Side-chain preferences of a minibinder against a Rop-like protein from Bacteroidia

An exposed aromatic ring surrounded by lysines makes conflicting demands on a binder. The ring offers a nonpolar surface to bury, whereas the lysines end in positive charges that need water or a polar partner. Such a site lies on a helix of a Rop-like protein from Bacteroidia, the target of the 94-residue helical minibinder examined here.

Target sequence: MSTEDIATLEKEVNKLKFKAGQKASELHDLIEDRLLTDFEDIPAFAEAAYAACKQWSDKQKELKQIKGV

Starting binder sequence: SPVEEADIREIRRLMREILSLLEGVSEEEKRELMRRAERALEARDYTGALAVGFRARDLAEEEGLLSSPELAEKLDRFLDIAVERAEEAEAAAQ

All structures and changes in binding described here were predicted by computation, and none was observed experimentally. Each round applied one or more swaps to the best design so far, called the template. Initially, binder helices 3 and 4 faced the target, with Leu50, Phe54, Val83, Ala86 and Glu87 gathered around target Phe18.

In round 1, p.Asp80Trp was predicted to weaken binding. Asp80, on binder helix 4, had formed a salt bridge with target Lys15, and the variant could not be placed reliably on the target. A bulky, uncharged indole probably suited these lysine-rich surroundings less well than a small acid. The starting design remained the template.

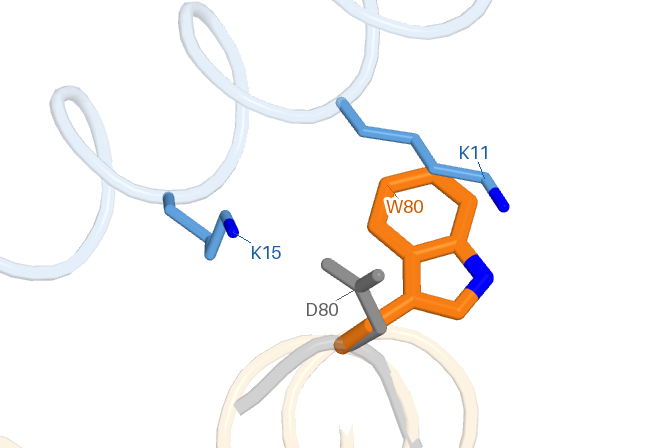
The p.Asp80Trp variant is laid onto the earlier design's pose near target Lys11 and Lys15, with the old side chain in gray, the new one in orange and target residues in blue. These views use one predicted model apiece and draw its polar contacts as dashes; the text goes by what most predictions agree on, which may be fewer bonds.

Round 2 combined p.Phe54Ile + p.Asp80Glu + p.Glu87Asp, which ranked lower and was dropped. In the template, Phe54 lay against target Phe18, Lys19 and Gln22, Asp80 paired with target Lys15, and Glu87 hydrogen-bonded to target Asn14 while touching Phe18. The variant's binding geometry was uncertain. Losing the aromatic ring or altering the reach of either acid could have been responsible.

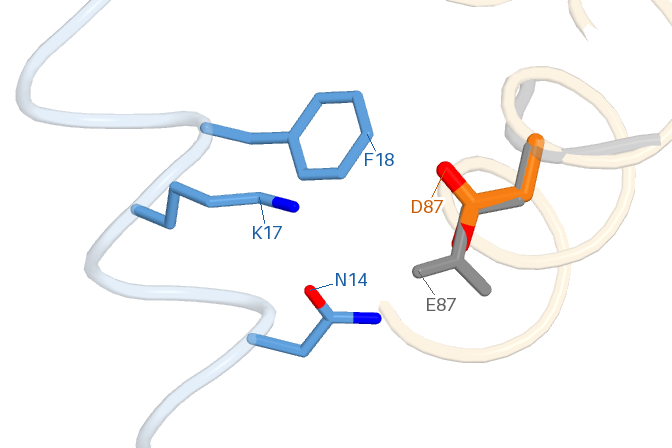
The p.Glu87Asp swap is overlaid on the earlier pose beside target Asn14, Lys17 and Phe18.

With p.Arg57Glu in round 3, predicted affinity rose. Arg57 on binder helix 3 had held a positive charge close to target Lys15 and Lys19, whereas the glutamate formed a salt bridge with Lys19. Binder Ala51 also met target Gln22, and binder Asp80 paired with target Lys11. Turning repulsion into attraction was the likeliest explanation, and this variant became the template.

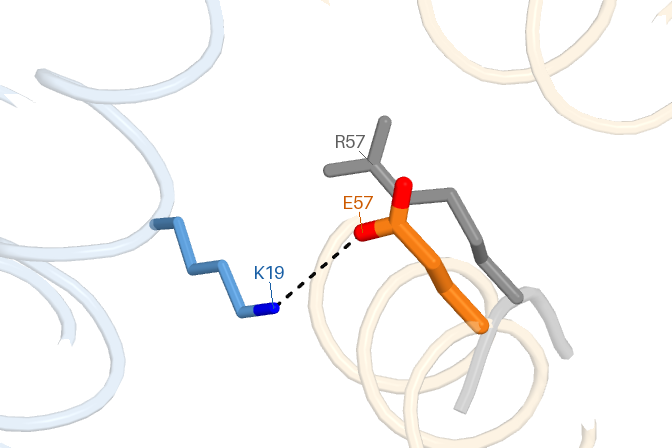
The p.Arg57Glu swap is shown with target Lys19.

Round 4 introduced p.Glu87Gln, and predicted binding was essentially unchanged. The amide stayed against target Phe18 but lost the hydrogen bond to Asn14, while binder Asp80 lost its salt bridge with target Lys15. Neither interaction therefore appeared indispensable. The template kept Glu87.

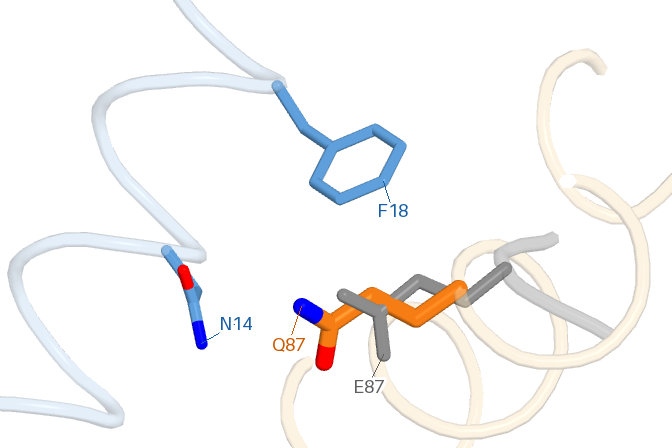
Target Asn14 and Phe18 are drawn beside p.Glu87Gln.

The round 5 variant, p.Phe54Ser + p.Ala86Gln + p.Glu90Asp, was far less likely to bind, by the model. Binder Phe54 had covered target Phe18 and Lys19, Ala86 had rested on Phe18, and Glu90 had only grazed that ring. No dependable arrangement emerged for the variant, which was discarded. Polar replacements plausibly spoiled the nonpolar surface receiving Phe18, although no single swap could be blamed.

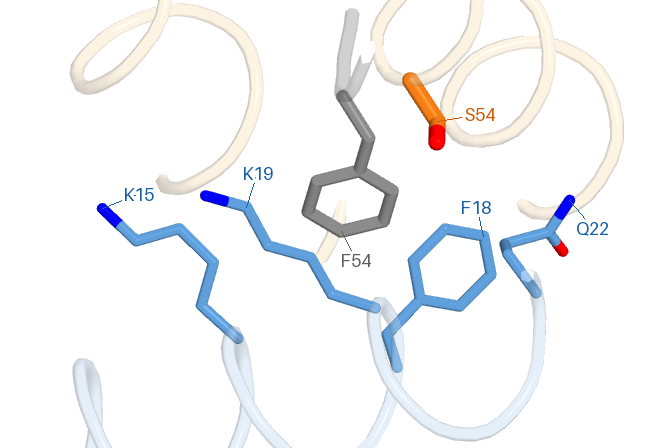
The p.Phe54Ser swap appears with target Lys15, Phe18, Lys19 and Gln22.

In round 6, p.Leu50Ala + p.Asp58Thr + p.Ala86Ile ranked about level with the template. Shortening Leu50 removed its contact with target Phe18, while Ile86 still touched the ring. Thr58 offered a hydrogen bond to target Lys23 in place of salt bridges with Lys19 and Lys23. Elsewhere, binder Asp80 replaced Leu79 in packing against target Lys15, and binder Glu87 left Phe18. The swaps were either individually tolerated or mutually compensating, and none was retained.

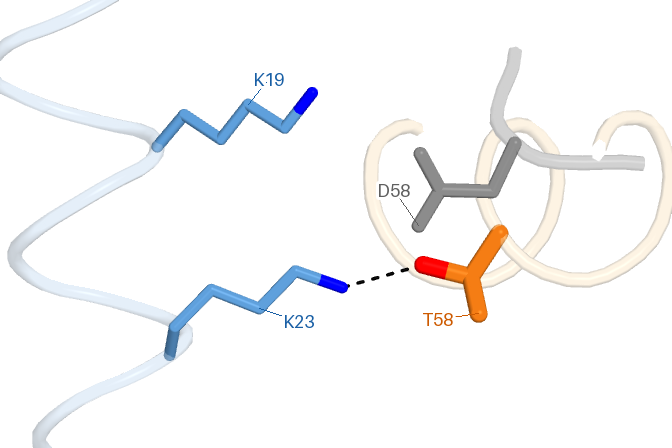
The p.Asp58Thr swap is shown beside target Lys19 and Lys23.

Predicted affinity for the round 7 variant, p.Asp58Tyr + p.Val83Leu + p.Ala92Glu, fell sharply. Binder Asp58 had paired with target Lys19 and Lys23, Val83 had fitted against target Lys15 and Phe18, and Ala92 had made no lasting contact. The new complex was too uncertain to interpret. Crowding at position 58 or 83, perhaps compounded by the lost salt bridges, was a possible cause. The template stood.

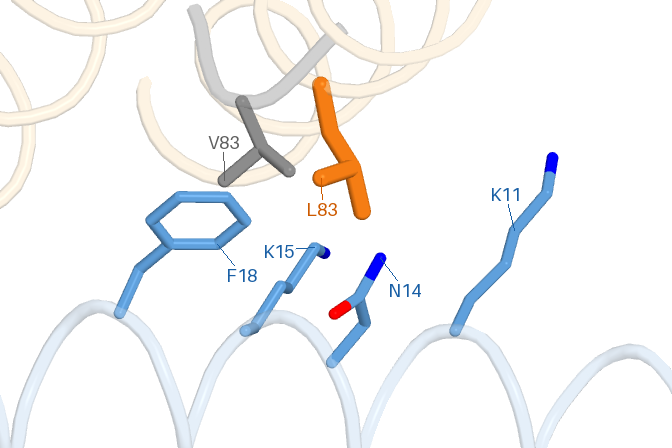
Target Lys11, Asn14, Lys15 and Phe18 are drawn with p.Val83Leu.

Round 8 tested p.Leu79Phe, which was predicted to strengthen binding greatly. Both side chains at this helix 4 position lay against target Lys15, but a flat ring may have supported the lysine's hydrocarbon stem better and could also attract its charge. The surrounding salt bridges rearranged: binder Glu57 switched from target Lys19 to Lys15, binder Asp76 and Asp80 released Lys15, and binder Glu90 engaged target Lys17. The contacts alone did not explain the size of the gain. Phe79 joined Glu57 in the template.

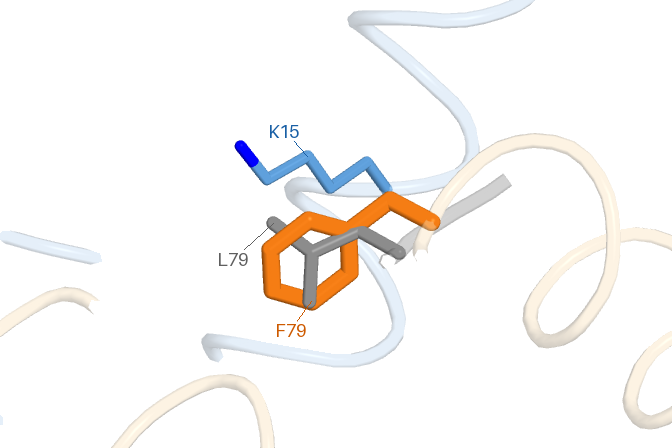
The p.Leu79Phe swap is shown with target Lys15.

In round 9, p.Ala86Trp was predicted to bind much worse and was rejected. The alanine's methyl group had sat directly against target Phe18, and with tryptophan no convincing placement was found. Since isoleucine had been accommodated here in round 6, albeit alongside a shortened residue 50, the result suggested a size limit more than a strict need for alanine.

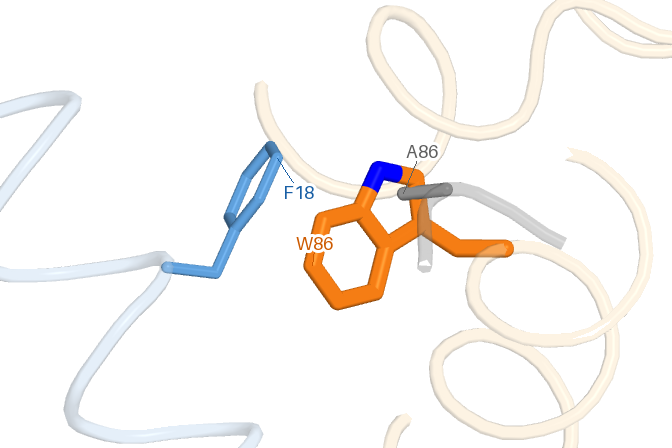
Target Phe18 is drawn beside p.Ala86Trp.

The round 10 swap, p.Thr47Arg, left predicted affinity about where it was. Thr47 on binder helix 3 had only brushed target Phe18 and Gln22, whereas the longer arginine lay against Phe18. Binder Glu57 regained target Lys19, and Glu90 lost target Lys17. The added packing may have been offset by bringing positive charge toward a basic surface. The template was unchanged.

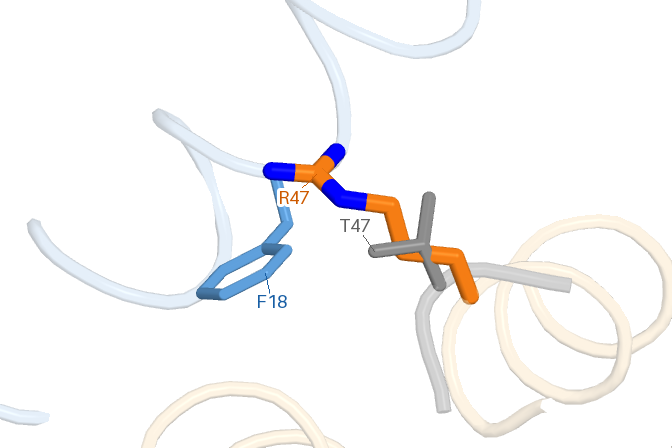
The p.Thr47Arg swap appears with target Phe18.

In round 11, p.Val83Ile ranked much the same as the template and was not adopted. Valine had contacted target Asn14, Lys15 and Phe18. Isoleucine kept Lys15 and Phe18, while the salt bridge from binder Glu90 to target Lys17 disappeared. A slightly larger side chain with the same beta branching apparently served equally well.

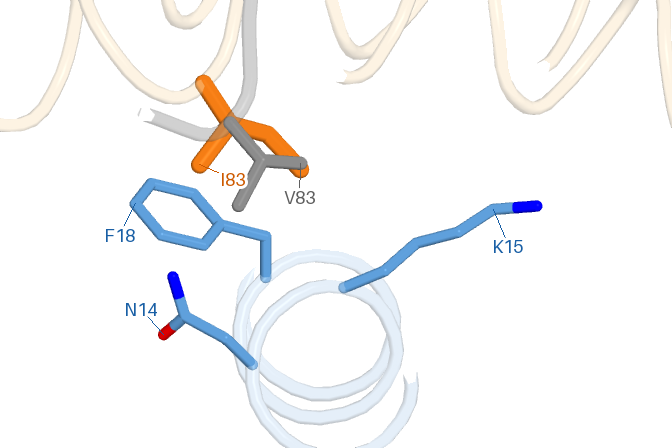
The p.Val83Ile swap is shown with target Asn14, Lys15 and Phe18.

Round 12 applied p.Arg16Lys + p.Arg35Ser + p.Val83Ile, with no clear change in predicted binding. Positions 16 and 35, on binder helices 1 and 2, had no persistent target contact before or after. Ile83 behaved as in the preceding round, binder Glu90 again lost target Lys17, and binder Phe54 withdrew from target Gln22. The outcome was consistent with a conservative interface swap accompanied by remote ones, and none was carried forward.

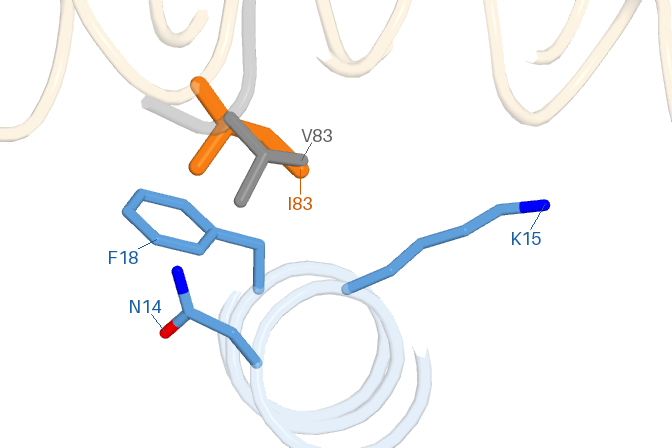
Target Asn14, Lys15 and Phe18 are drawn with p.Val83Ile from round 12.

Round 13 placed p.Glu87Gln on the template that now carried Phe79, and the variant was predicted to bind about equally well. Here Glu87 had formed a salt bridge with target Lys17 and touched Phe18. Glutamine kept the ring contact and exchanged the salt bridge for packing and a hydrogen bond with target Asn14, while binder Glu57 recovered target Lys19. Charge at position 87 again seemed optional, but the template stayed as it was.

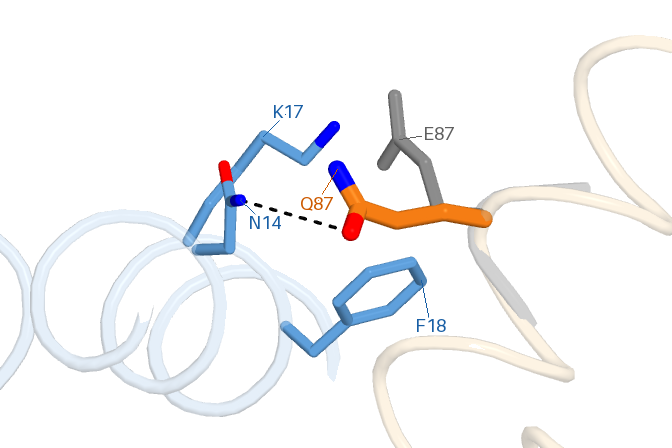
The p.Glu87Gln swap appears beside target Asn14, Lys17 and Phe18.

In round 14, p.Ile11Leu + p.Thr47Arg + p.Glu87Met ranked higher, and all three swaps entered the template. Position 11 on binder helix 1 stayed out of the interface, and Arg47 reached target Phe18 more fully than threonine had. Met87 gave up the glutamate's salt bridge with target Lys17 and lay against Asn14 and Phe18. Binder Glu57 regained target Lys19 as Glu90 lost Lys17. Because p.Thr47Arg alone had been neutral, flexible nonpolar packing by methionine was a plausible contributor, but its effect was not separated from those of its companions.

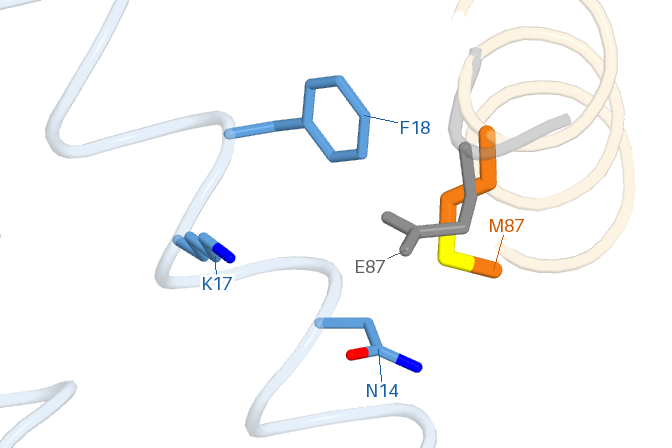
The p.Glu87Met swap is shown with target Asn14, Lys17 and Phe18.

With p.Ile81Leu in round 15, predicted affinity held roughly steady. Although position 81 belonged to binder helix 4, neither isomer made sustained contact with the target, which probably accounted for the indifference. Ile81 was kept.

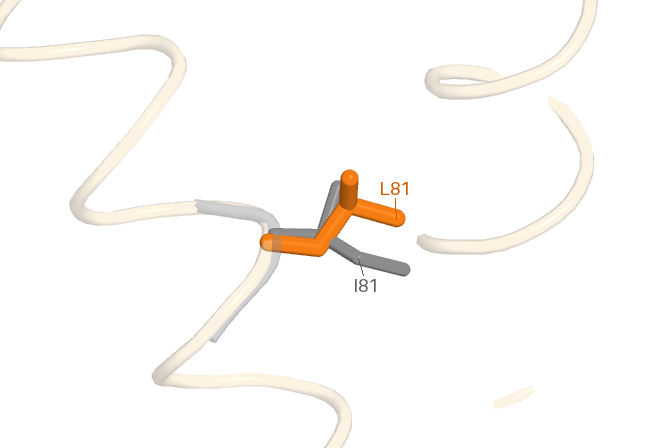
The p.Ile81Leu swap is shown with no target residue near enough to be drawn.

Round 16 introduced p.Met87Phe, which was predicted to weaken binding. Methionine had touched target Asn14 and Phe18, whereas phenylalanine retained only Asn14. The rigid ring presumably could not follow the path by which methionine, glutamate and glutamine had reached Phe18, so hydrophobicity alone seemed insufficient. Met87 remained.

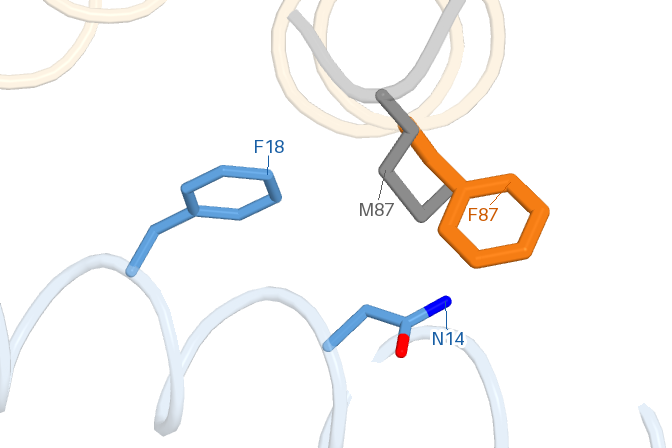
Target Asn14 and Phe18 are drawn beside p.Met87Phe.

The best design overall was that of round 14, carrying p.Ile11Leu + p.Thr47Arg + p.Arg57Glu + p.Leu79Phe + p.Glu87Met. It ranked far higher than the starting design, and its interface was predicted with confidence.

Final binder sequence: SPVEEADIRELRRLMREILSLLEGVSEEEKRELMRRAERALEARDYRGALAVGFRAEDLAEEEGLLSSPELAEKLDRFFDIAVERAMEAEAAAQ

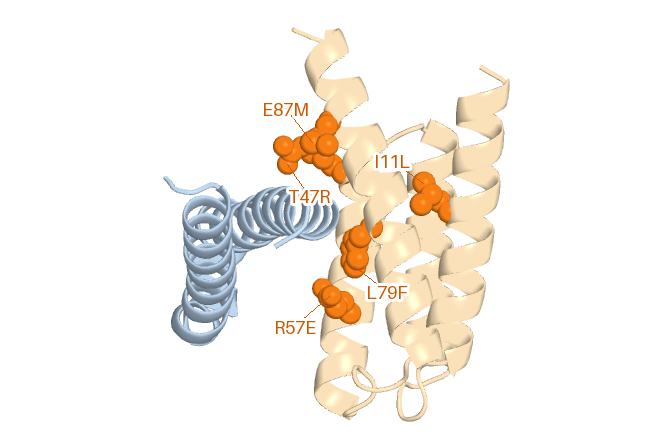
The whole final complex is shown with the target in pale blue, the binder in pale orange and the side chains that differ from the start as orange spheres.

Taken together, the predictions favored close, largely nonpolar packing around target Phe18, bordered by acids facing the lysines. The clearest individual preferences were for phenylalanine at binder position 79, against target Lys15, and glutamate at 57, beside target Lys15 and Lys19. Binder Asp58 and Asp80 extended the acidic border toward target Lys23 and Lys11, respectively. Around Phe18, the favored binder offered an aromatic Phe54, a beta-branched valine or isoleucine at 83, a small Ala86 and a flexible side chain such as methionine at 87, with Arg47, Leu50 and Glu90 adding contact. The predictions argued against arginine at 57, tryptophan at 80 or 86, and phenylalanine at 87. On the weaker evidence of combined swaps, they also disfavored losing the ring at 54, placing a polar residue at 86, and pairing tyrosine at 58 with leucine at 83.